Nanobody mutations against a Micrococcales DsrE/DsrF/DsrH-like protein

Target, the DsrE/DsrF/DsrH-like protein: MSDLKIAVVILETLENNNARVYRGLKTALEFKAAGDDVIVMFDGSGVETLAKIADAGHPMNGLISALGDTIIGACEFCAKSHKVFEPIRDGGFPLLSDNGGEASVRKLVVDGYQIMNF

Starting nanobody: QVQLQESGGGLVQPGGSLRLSCAASGFKLSVRNMSWVRQAPGEGREWVSDINPFGDRKFYADSVKGRFTIARDNVKNTLYLLMDSLKSDDTAVYYCARSWFFNKKTKKPTFEHWGQGTQVTVSS

Co-folded model of the target and the binder:
């Protein structure tokens, strides 16, 4: 069965709650491994998490590779305000701005995704 | 399960136009980074164009910029490549792909899902 639609939204920083970030990424991997329609988005302060774990030397970098094309990107406004715009862009991740410069969570819900915030 | 099916290829004269289609099932195009990639006979695959998730940014290889337009229809869950001013060098099998474009110094994009392709032939 692979008709579940899940959006895992990472809002947390590693500094504030490393375990919550890890649980979110591993939850997305569980859905991916099951063949479900899962996406991962980095929003709010979570854009800092993407900037850090996208680095090849980071212990969690392997999770980025494993998640692969389930990672749809990061909120652009948030990336700029948290001063991680360039590392995210240069890492090849999409910057999402379709809600007035921010990533649209509403479009995910309209498209049928259940939202899981971490 | 993810499926991608290209169509719309064919034989066309130089200067002509074609519209390629890619019907997607098993996921929503509206939230994914999607690519067109082509492969000419005897050559490796060449990236042609990207459309980012939500569709607000589009990117093109220099070889096709100004001539090709990537677009999508979220209602039909279908990706398009509008090809104008076609040249013999555009002759190739064209694939649509769900992509995670990853360019850390000369590395090619990684594609986990792509279609079977559609042939475009431009001959005088």
């Amino acid at each position: 069965m692979s008709d579940l639609k899940i959006a895992v939204v990472i809002l947390e920083t590693l500094e504030n709650n490393n375990a919550r970030v890890y649980r979110g990424l591993k939850t997305a991997l569980e859905f991916k491994a099951a063949g479900d329609d899962v996406i991962v988005m980095f929003d709010g302060s979570g854009v800092e998490t993407l900037a850090k774990i996208a680095d090849a030397g980071h212990p969690m970098n392997g999770l980025i590779s494993a998640l692969g094309d389930t990672i749809i990107g990061a909120c652009e406004f948030c990336a700029k305000s948290h001063k991680v715009f360039e590392p995210i862009r240069d890492g090849g991740f999409p910057l999402l701005s379709d809600n007035g410069g921010e990533a649209s969570v509403r479009k995910l819900v309209v498209d049928g995704y259940q939202i899981m915030n971490f | 399960q993810v499926q991608l099916q290209e169509s719309g290829g064919g034989l066309v004269q130089p200067g002509g136009s074609l519209r390629l289609s890619c019907a997607a099932s098993g996921f929503k195009l509206s939230v994914r980074n999607m690519s067109w990639v082509r492969q000419a006979p005897g050559e490796g695959r060449e990236w042609v164009s990207d459309i980012n998730p939500f569709g607000d940014r589009k990117f093109y290889a220099d070889s096709v910029k100004g001539r090709f337009t990537i677009a999508r229809d979220n209602v039909k869950n279908t990706l398009y490549l509008l090809m104008d001013s076609l040249k013999s060098d555009d002759t190739a099998v064209y694939y649509c792909a769900r992509s995670w474009f990853f360019n850390k110094k000369t590395k090619k994009p990684t594609f986990e899902h792509w279609g079977q392709g559609t042939q475009v032939t431009v001959s005088s």

The target site combines hydrophobic side chains (Ile72, Phe93, Leu96), acids (Asp37, Asp69, Asp111) and exposed loop backbone. Numbering is sequential along each chain. All structures and binding outcomes here come from prediction, with nothing measured.

1. The first trial puts asparagine in place of Ser30, a CDR1 residue hydrogen-bonded to target Asp111. The predicted loss is large. No reliable pose emerges, so contacts cannot explain it.

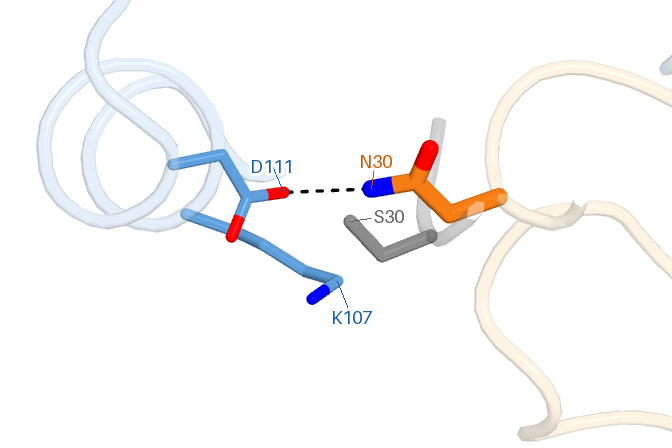
Asparagine (orange) replaces Ser30 (gray), beside target Lys107 and Asp111 (blue). Dashes in these pictures mark polar contacts in a single prediction; a bond that most other predictions lack is treated as absent in the text.

2. Threonine goes in place of Lys28 (CDR1) and arginine in place of Phe101 (CDR3), where both old residues only graze the target. The design is more likely to bind, by the model, and becomes the current lead. Thr28 hydrogen-bonds to target Lys5, Asp37 and Tyr113, while Arg101 bonds to the backbone of target Ala54 and Gly91. Either new polar anchor could account for the gain.

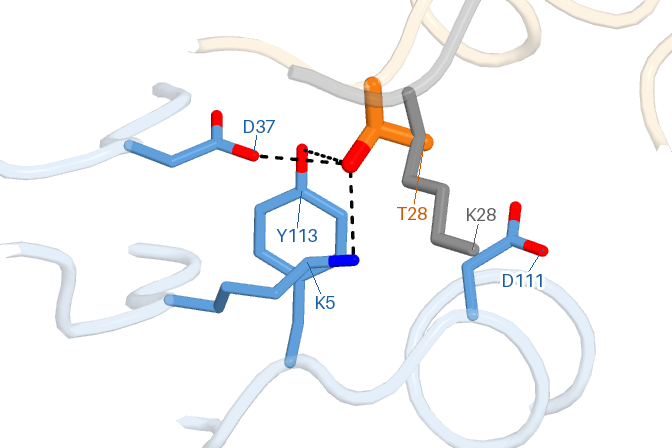
Threonine replaces Lys28, beside target Lys5, Asp37, Asp111 and Tyr113.

3. This trial has methionine in place of Phe27 (CDR1), which brushes target Asp37, and aspartate in place of Glu112 (CDR3), which lies against target Gly68 and Asp69. A large predicted loss follows. Met27 stays peripheral, while Asp112 loses Gly68 and remains near Asp69. The shorter acid may keep the repulsion with less packing, though neither mutation is isolated.

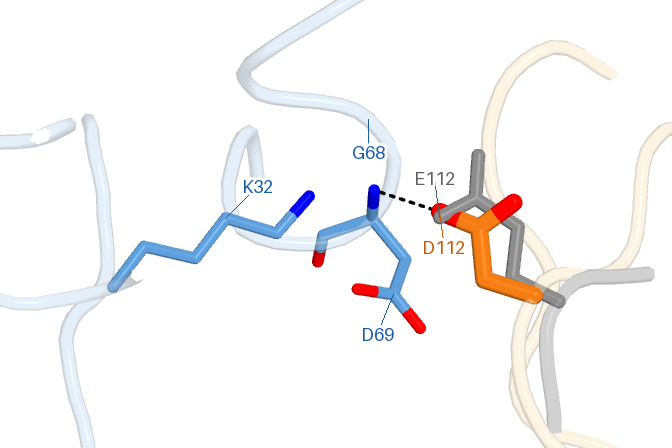
Aspartate replaces Glu112, beside target Lys32, Gly68 and Asp69.

4. Histidine goes in place of Arg32 (CDR1), which forms salt bridges with target Asp37 and Asp69. The result is a predicted gain, carried forward. His32 makes little contact, but binder Ser30 gains a bond to target Lys107, and binder Trp100 one to the backbone of target Gly68. Removing the long arginine may let neighbouring residues settle better.

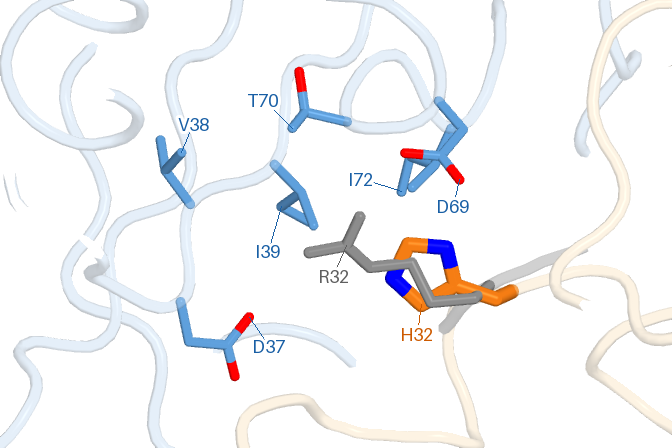
Histidine replaces Arg32, beside target Asp37, Ile39, Asp69 and Ile72.

5. CDR3 takes phenylalanine in place of Trp100 and tyrosine in place of Arg101. Both old residues bond to target backbone, the tryptophan at Gly68 and Ile71, the arginine at Gly91. By the model, binding is far less likely. The new rings still pack against the target but lack those bonds, so either could be responsible.

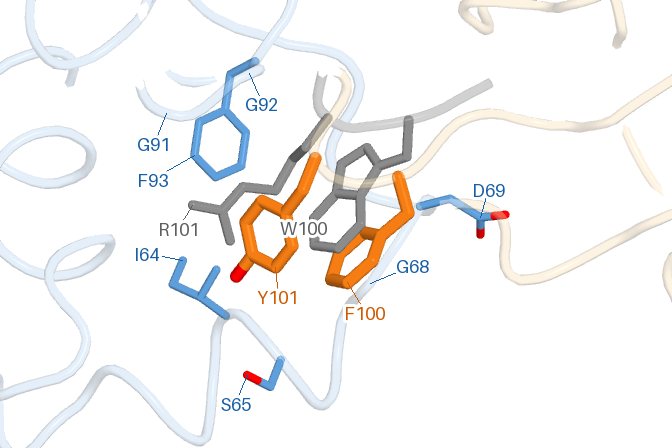
Phenylalanine and tyrosine replace Trp100 and Arg101, beside target Ile64, Gly68, Gly91 and Phe93.

6. The mutations are glycine in place of Pro53 (CDR2), tyrosine in place of Phe111 (CDR3) and glutamine in place of Glu112. Only the glutamate has steady contacts, at target Gly68 and Asp69. A predicted gain makes this the current lead. The Gly53 backbone bonds to target Lys107, Tyr111 finds no steady partner, and Gln112 keeps the glutamate's contacts without its charge. Both the new bond and the relieved repulsion plausibly help.

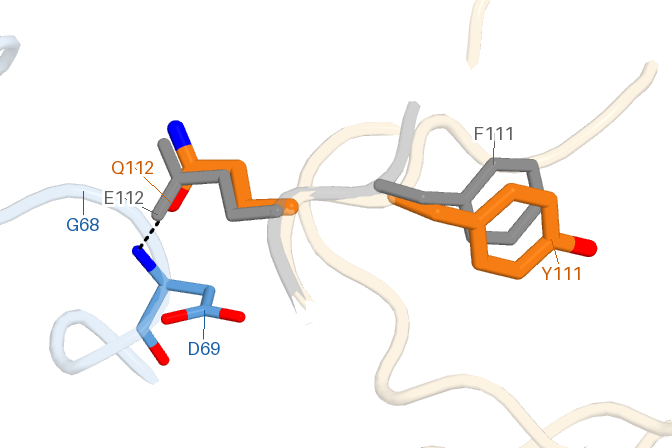
Tyrosine and glutamine replace Phe111 and Glu112, shown with target Gly68 and Asp69.

7. Arginine goes in place of His32, threonine in place of Lys58 (CDR2) and tyrosine in place of Arg101. His32 rests on target Ile72, Lys58 has no steady contact, and Arg101 bonds to target Gly91. The model finds this far less likely to bind. Arg32 adds bonds to target backbone, but Tyr101 keeps only target Phe93, and binder Phe102 and Lys104 lose polar contacts. This stretch of CDR3 may be loosening.

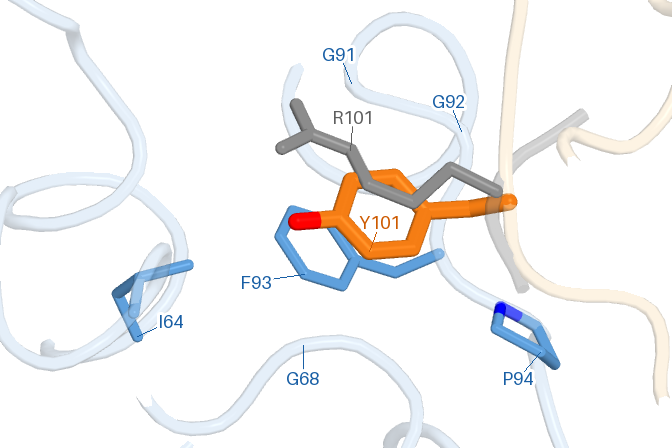
Tyrosine replaces Arg101, beside target Gly91, Gly92 and Phe93.

8. CDR3 receives glutamine in place of Phe102, which pairs backbone to backbone with target Gly92, and arginine in place of Lys104, which forms a salt bridge with target Asp90. The prediction is about level, and the current lead stays. Gln102 keeps the backbone bond, while Arg104 merely brushes Asp90, suggesting that the ring and salt bridge are dispensable.

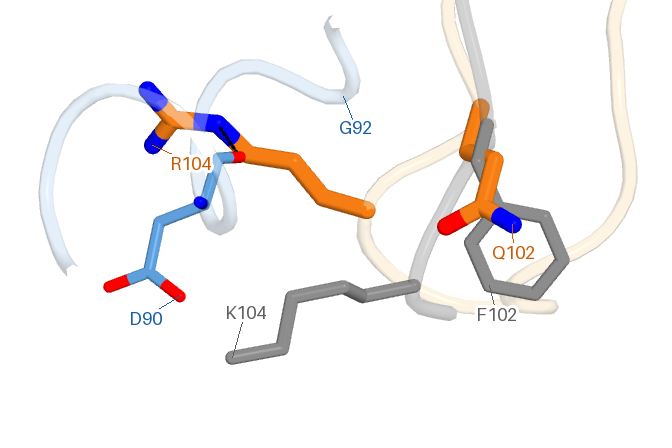
Glutamine and arginine replace Phe102 and Lys104, beside target Asp90 and Gly92.

9. The sole mutation is serine in place of Arg101, which bonds to target Gly91 and lies along Gly92 and Phe93. It brings a large predicted loss. Ser101 only skims target Asp69, and is probably too short to reach the backbone that arginine holds.

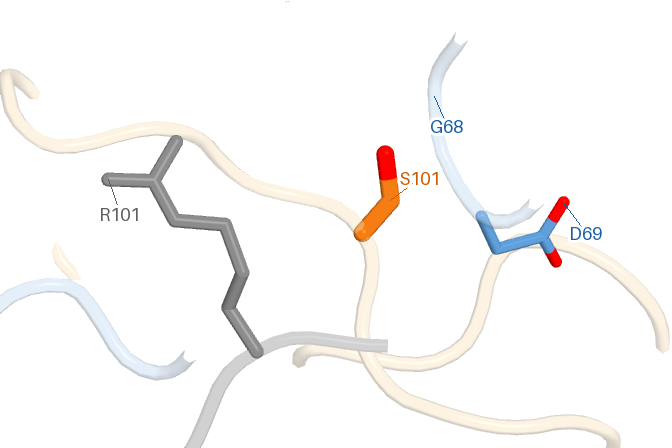
Serine replaces Arg101 near target Gly68 and Asp69, with the old binder overlaid on the new pose.

10. Arginine goes in place of His32, and glycine in place of both Phe102 and Lys104. The old residues touch target Ile72, Gly92 and Asp90, respectively. Binding becomes much less likely, by the model. Arg32 bonds to the backbone of target Val38 and Asp69, Gly102 keeps its backbone bond, and Gly104 loses contact. The restored arginine, a floppier CDR3 or both may be at fault.

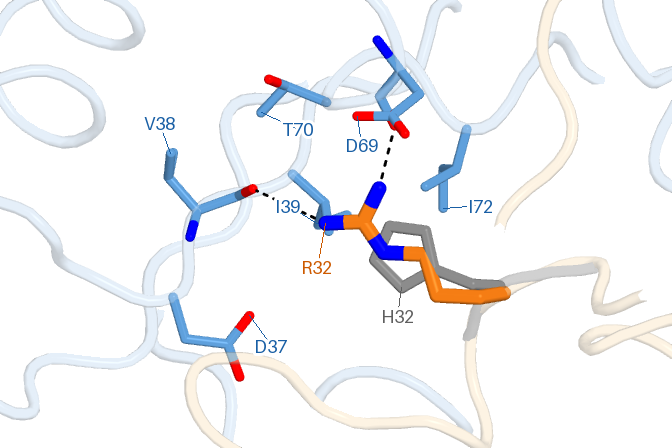
Arginine replaces His32, beside target Val38, Asp69 and Ile72.

11. This trial has isoleucine in place of Ser30, which bonds to target Lys107 and Asp111, and serine in place of Gln112, which sits against target Gly68 and Asp69. The predicted loss is large. Ile30 loses both bonds, while Ser112 bonds to Asp69 without the packing. Alongside trial 1, this suggests that position 30 prefers a small hydroxyl, although Ser112 may contribute.

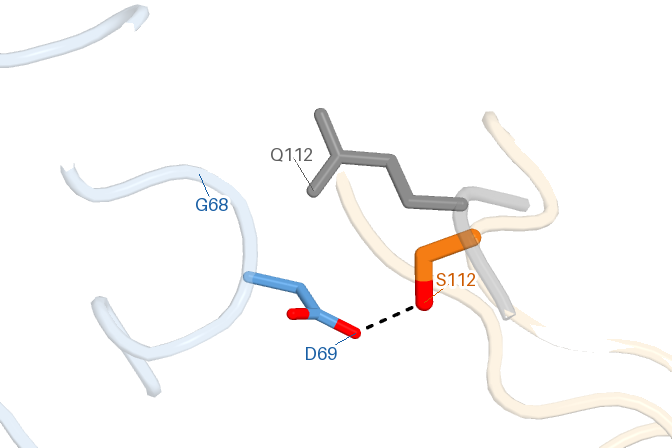
Serine replaces Gln112, beside target Gly68 and Asp69.

12. Leucine goes in place of Gly53, which bonds to target Lys107, and glycine in place of Arg98 (CDR3), the salt-bridge partner of target Asp69. The design is far less likely to bind, by the model. Both interactions vanish, and Leu53 only grazes target Ile72 and Leu96. Either missing interaction could matter.

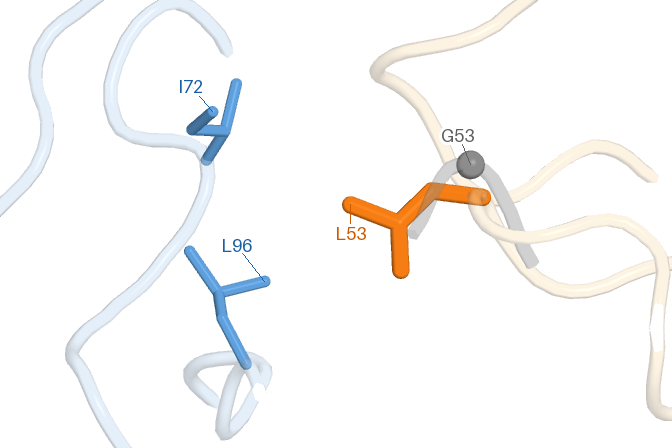
Leucine replaces Gly53, beside target Ile72 and Leu96.

13. CDR1 takes asparagine in place of Gly26, which lightly contacts target Asp37. Predicted binding is essentially unchanged, and the mutation is not kept. Asn26 just brushes target Asp3 and Asp37, as might be expected at the interface's edge.

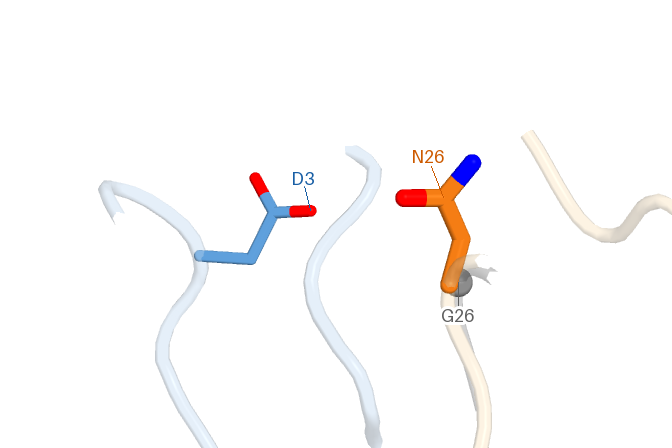
Asparagine replaces Gly26, beside target Asp3.

14. Leucine in place of Gly53 is paired with tyrosine in place of Arg101. The old residues bond to target Lys107 and Gly91, respectively. A large predicted loss results. Leu53 meets target Leu96 and Tyr101 meets target Phe93, but both bonds disappear, and binder Phe54 leaves target Ile72 and Leu108. The hydrophobic contacts apparently fail to compensate.

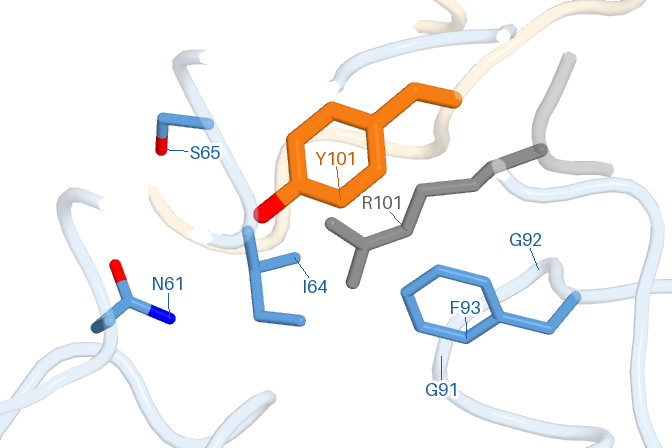
Tyrosine replaces Arg101, beside target Ile64, Gly91 and Phe93.

15. Phenylalanine alone goes in place of Trp100, which covers target Ile64, Gly68 and Asp69 and bonds to the Gly68 backbone. The prediction holds about steady, so the current lead stands. Phe100 rests on target Gly68, Asp69 and Phe93 without that bond. Aromatic packing seems sufficient, which points toward Tyr101 in trial 5, albeit on an earlier lead.

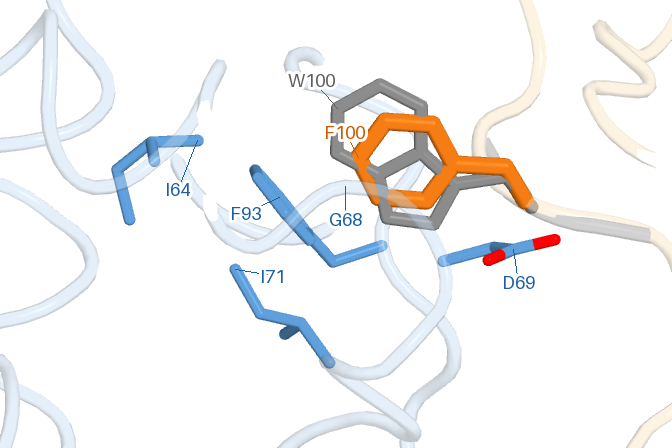
Phenylalanine replaces Trp100, beside target Ile64, Gly68, Asp69 and Phe93.

16. Glutamine goes in place of Gly53, which bonds to target Lys107, and histidine in place of Trp100, which covers target Ile64, Gly68 and Asp69. By the model, binding is much less likely. Gln53 trades the bond for contact with target Leu96, and His100 retains only packing at Gly68 and Asp69. Bulk at 53 or a smaller, more polar ring at 100 could explain it.

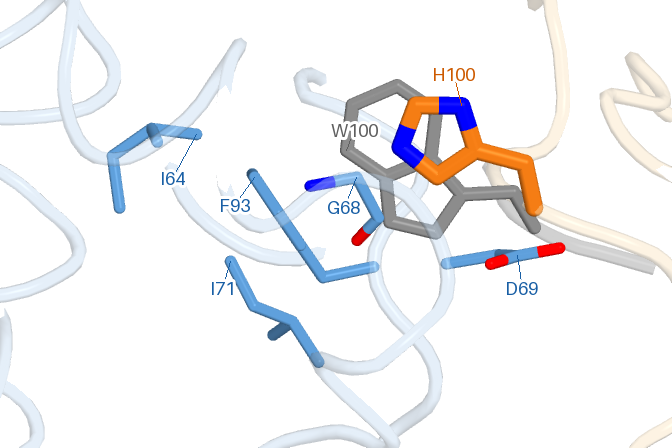
Histidine replaces Trp100, beside target Ile64, Gly68 and Asp69.

The best design is that of trial 6, carrying Thr28, His32, Gly53, Arg101, Tyr111 and Gln112. By the model, it is far more likely to bind than the start, and its interface is confidently predicted.

Final nanobody: QVQLQESGGGLVQPGGSLRLSCAASGFTLSVHNMSWVRQAPGEGREWVSDINGFGDRKFYADSVKGRFTIARDNVKNTLYLLMDSLKSDDTAVYYCARSWRFNKKTKKPTYQHWGQGTQVTVSS

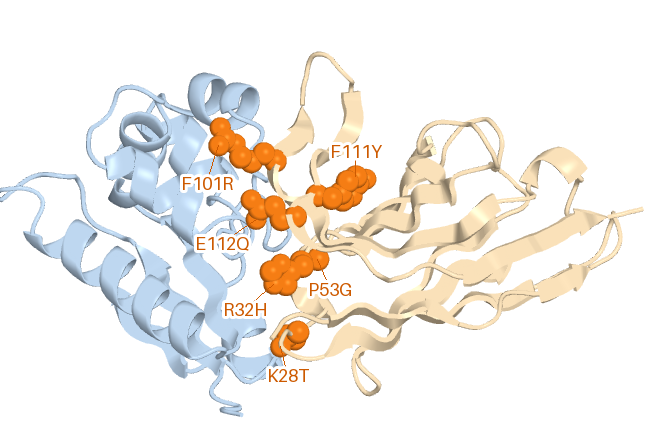
The final complex shows the target in pale blue and the binder in pale orange, with mutated side chains as orange spheres.

In CDR3, the predictions favor a long hydrogen-bond donor, Arg101, reaching the backbone of target Gly91, beside a large hydrophobic aromatic at 100. Around target Asp69 they favor positive Arg98 and neutral Gln112, though neither position is tested alone. In CDR1 they favor small hydroxyls, Thr28 near target Asp37 and Ser30 near target Asp111, and histidine over arginine at 32. In CDR2, Gly53 bonds to target Lys107 while binder Phe54 covers target Ile72, Leu96 and Leu108. Support for Thr28 and Gly53 also comes only from combined mutations.

Binder positions 26, 102 and 104 appear to tolerate some change. The predictions argue against replacing Ser30 or Arg101 and, less directly, against bulk at 53, shorter side chains at 112 and paired glycines at 102 and 104.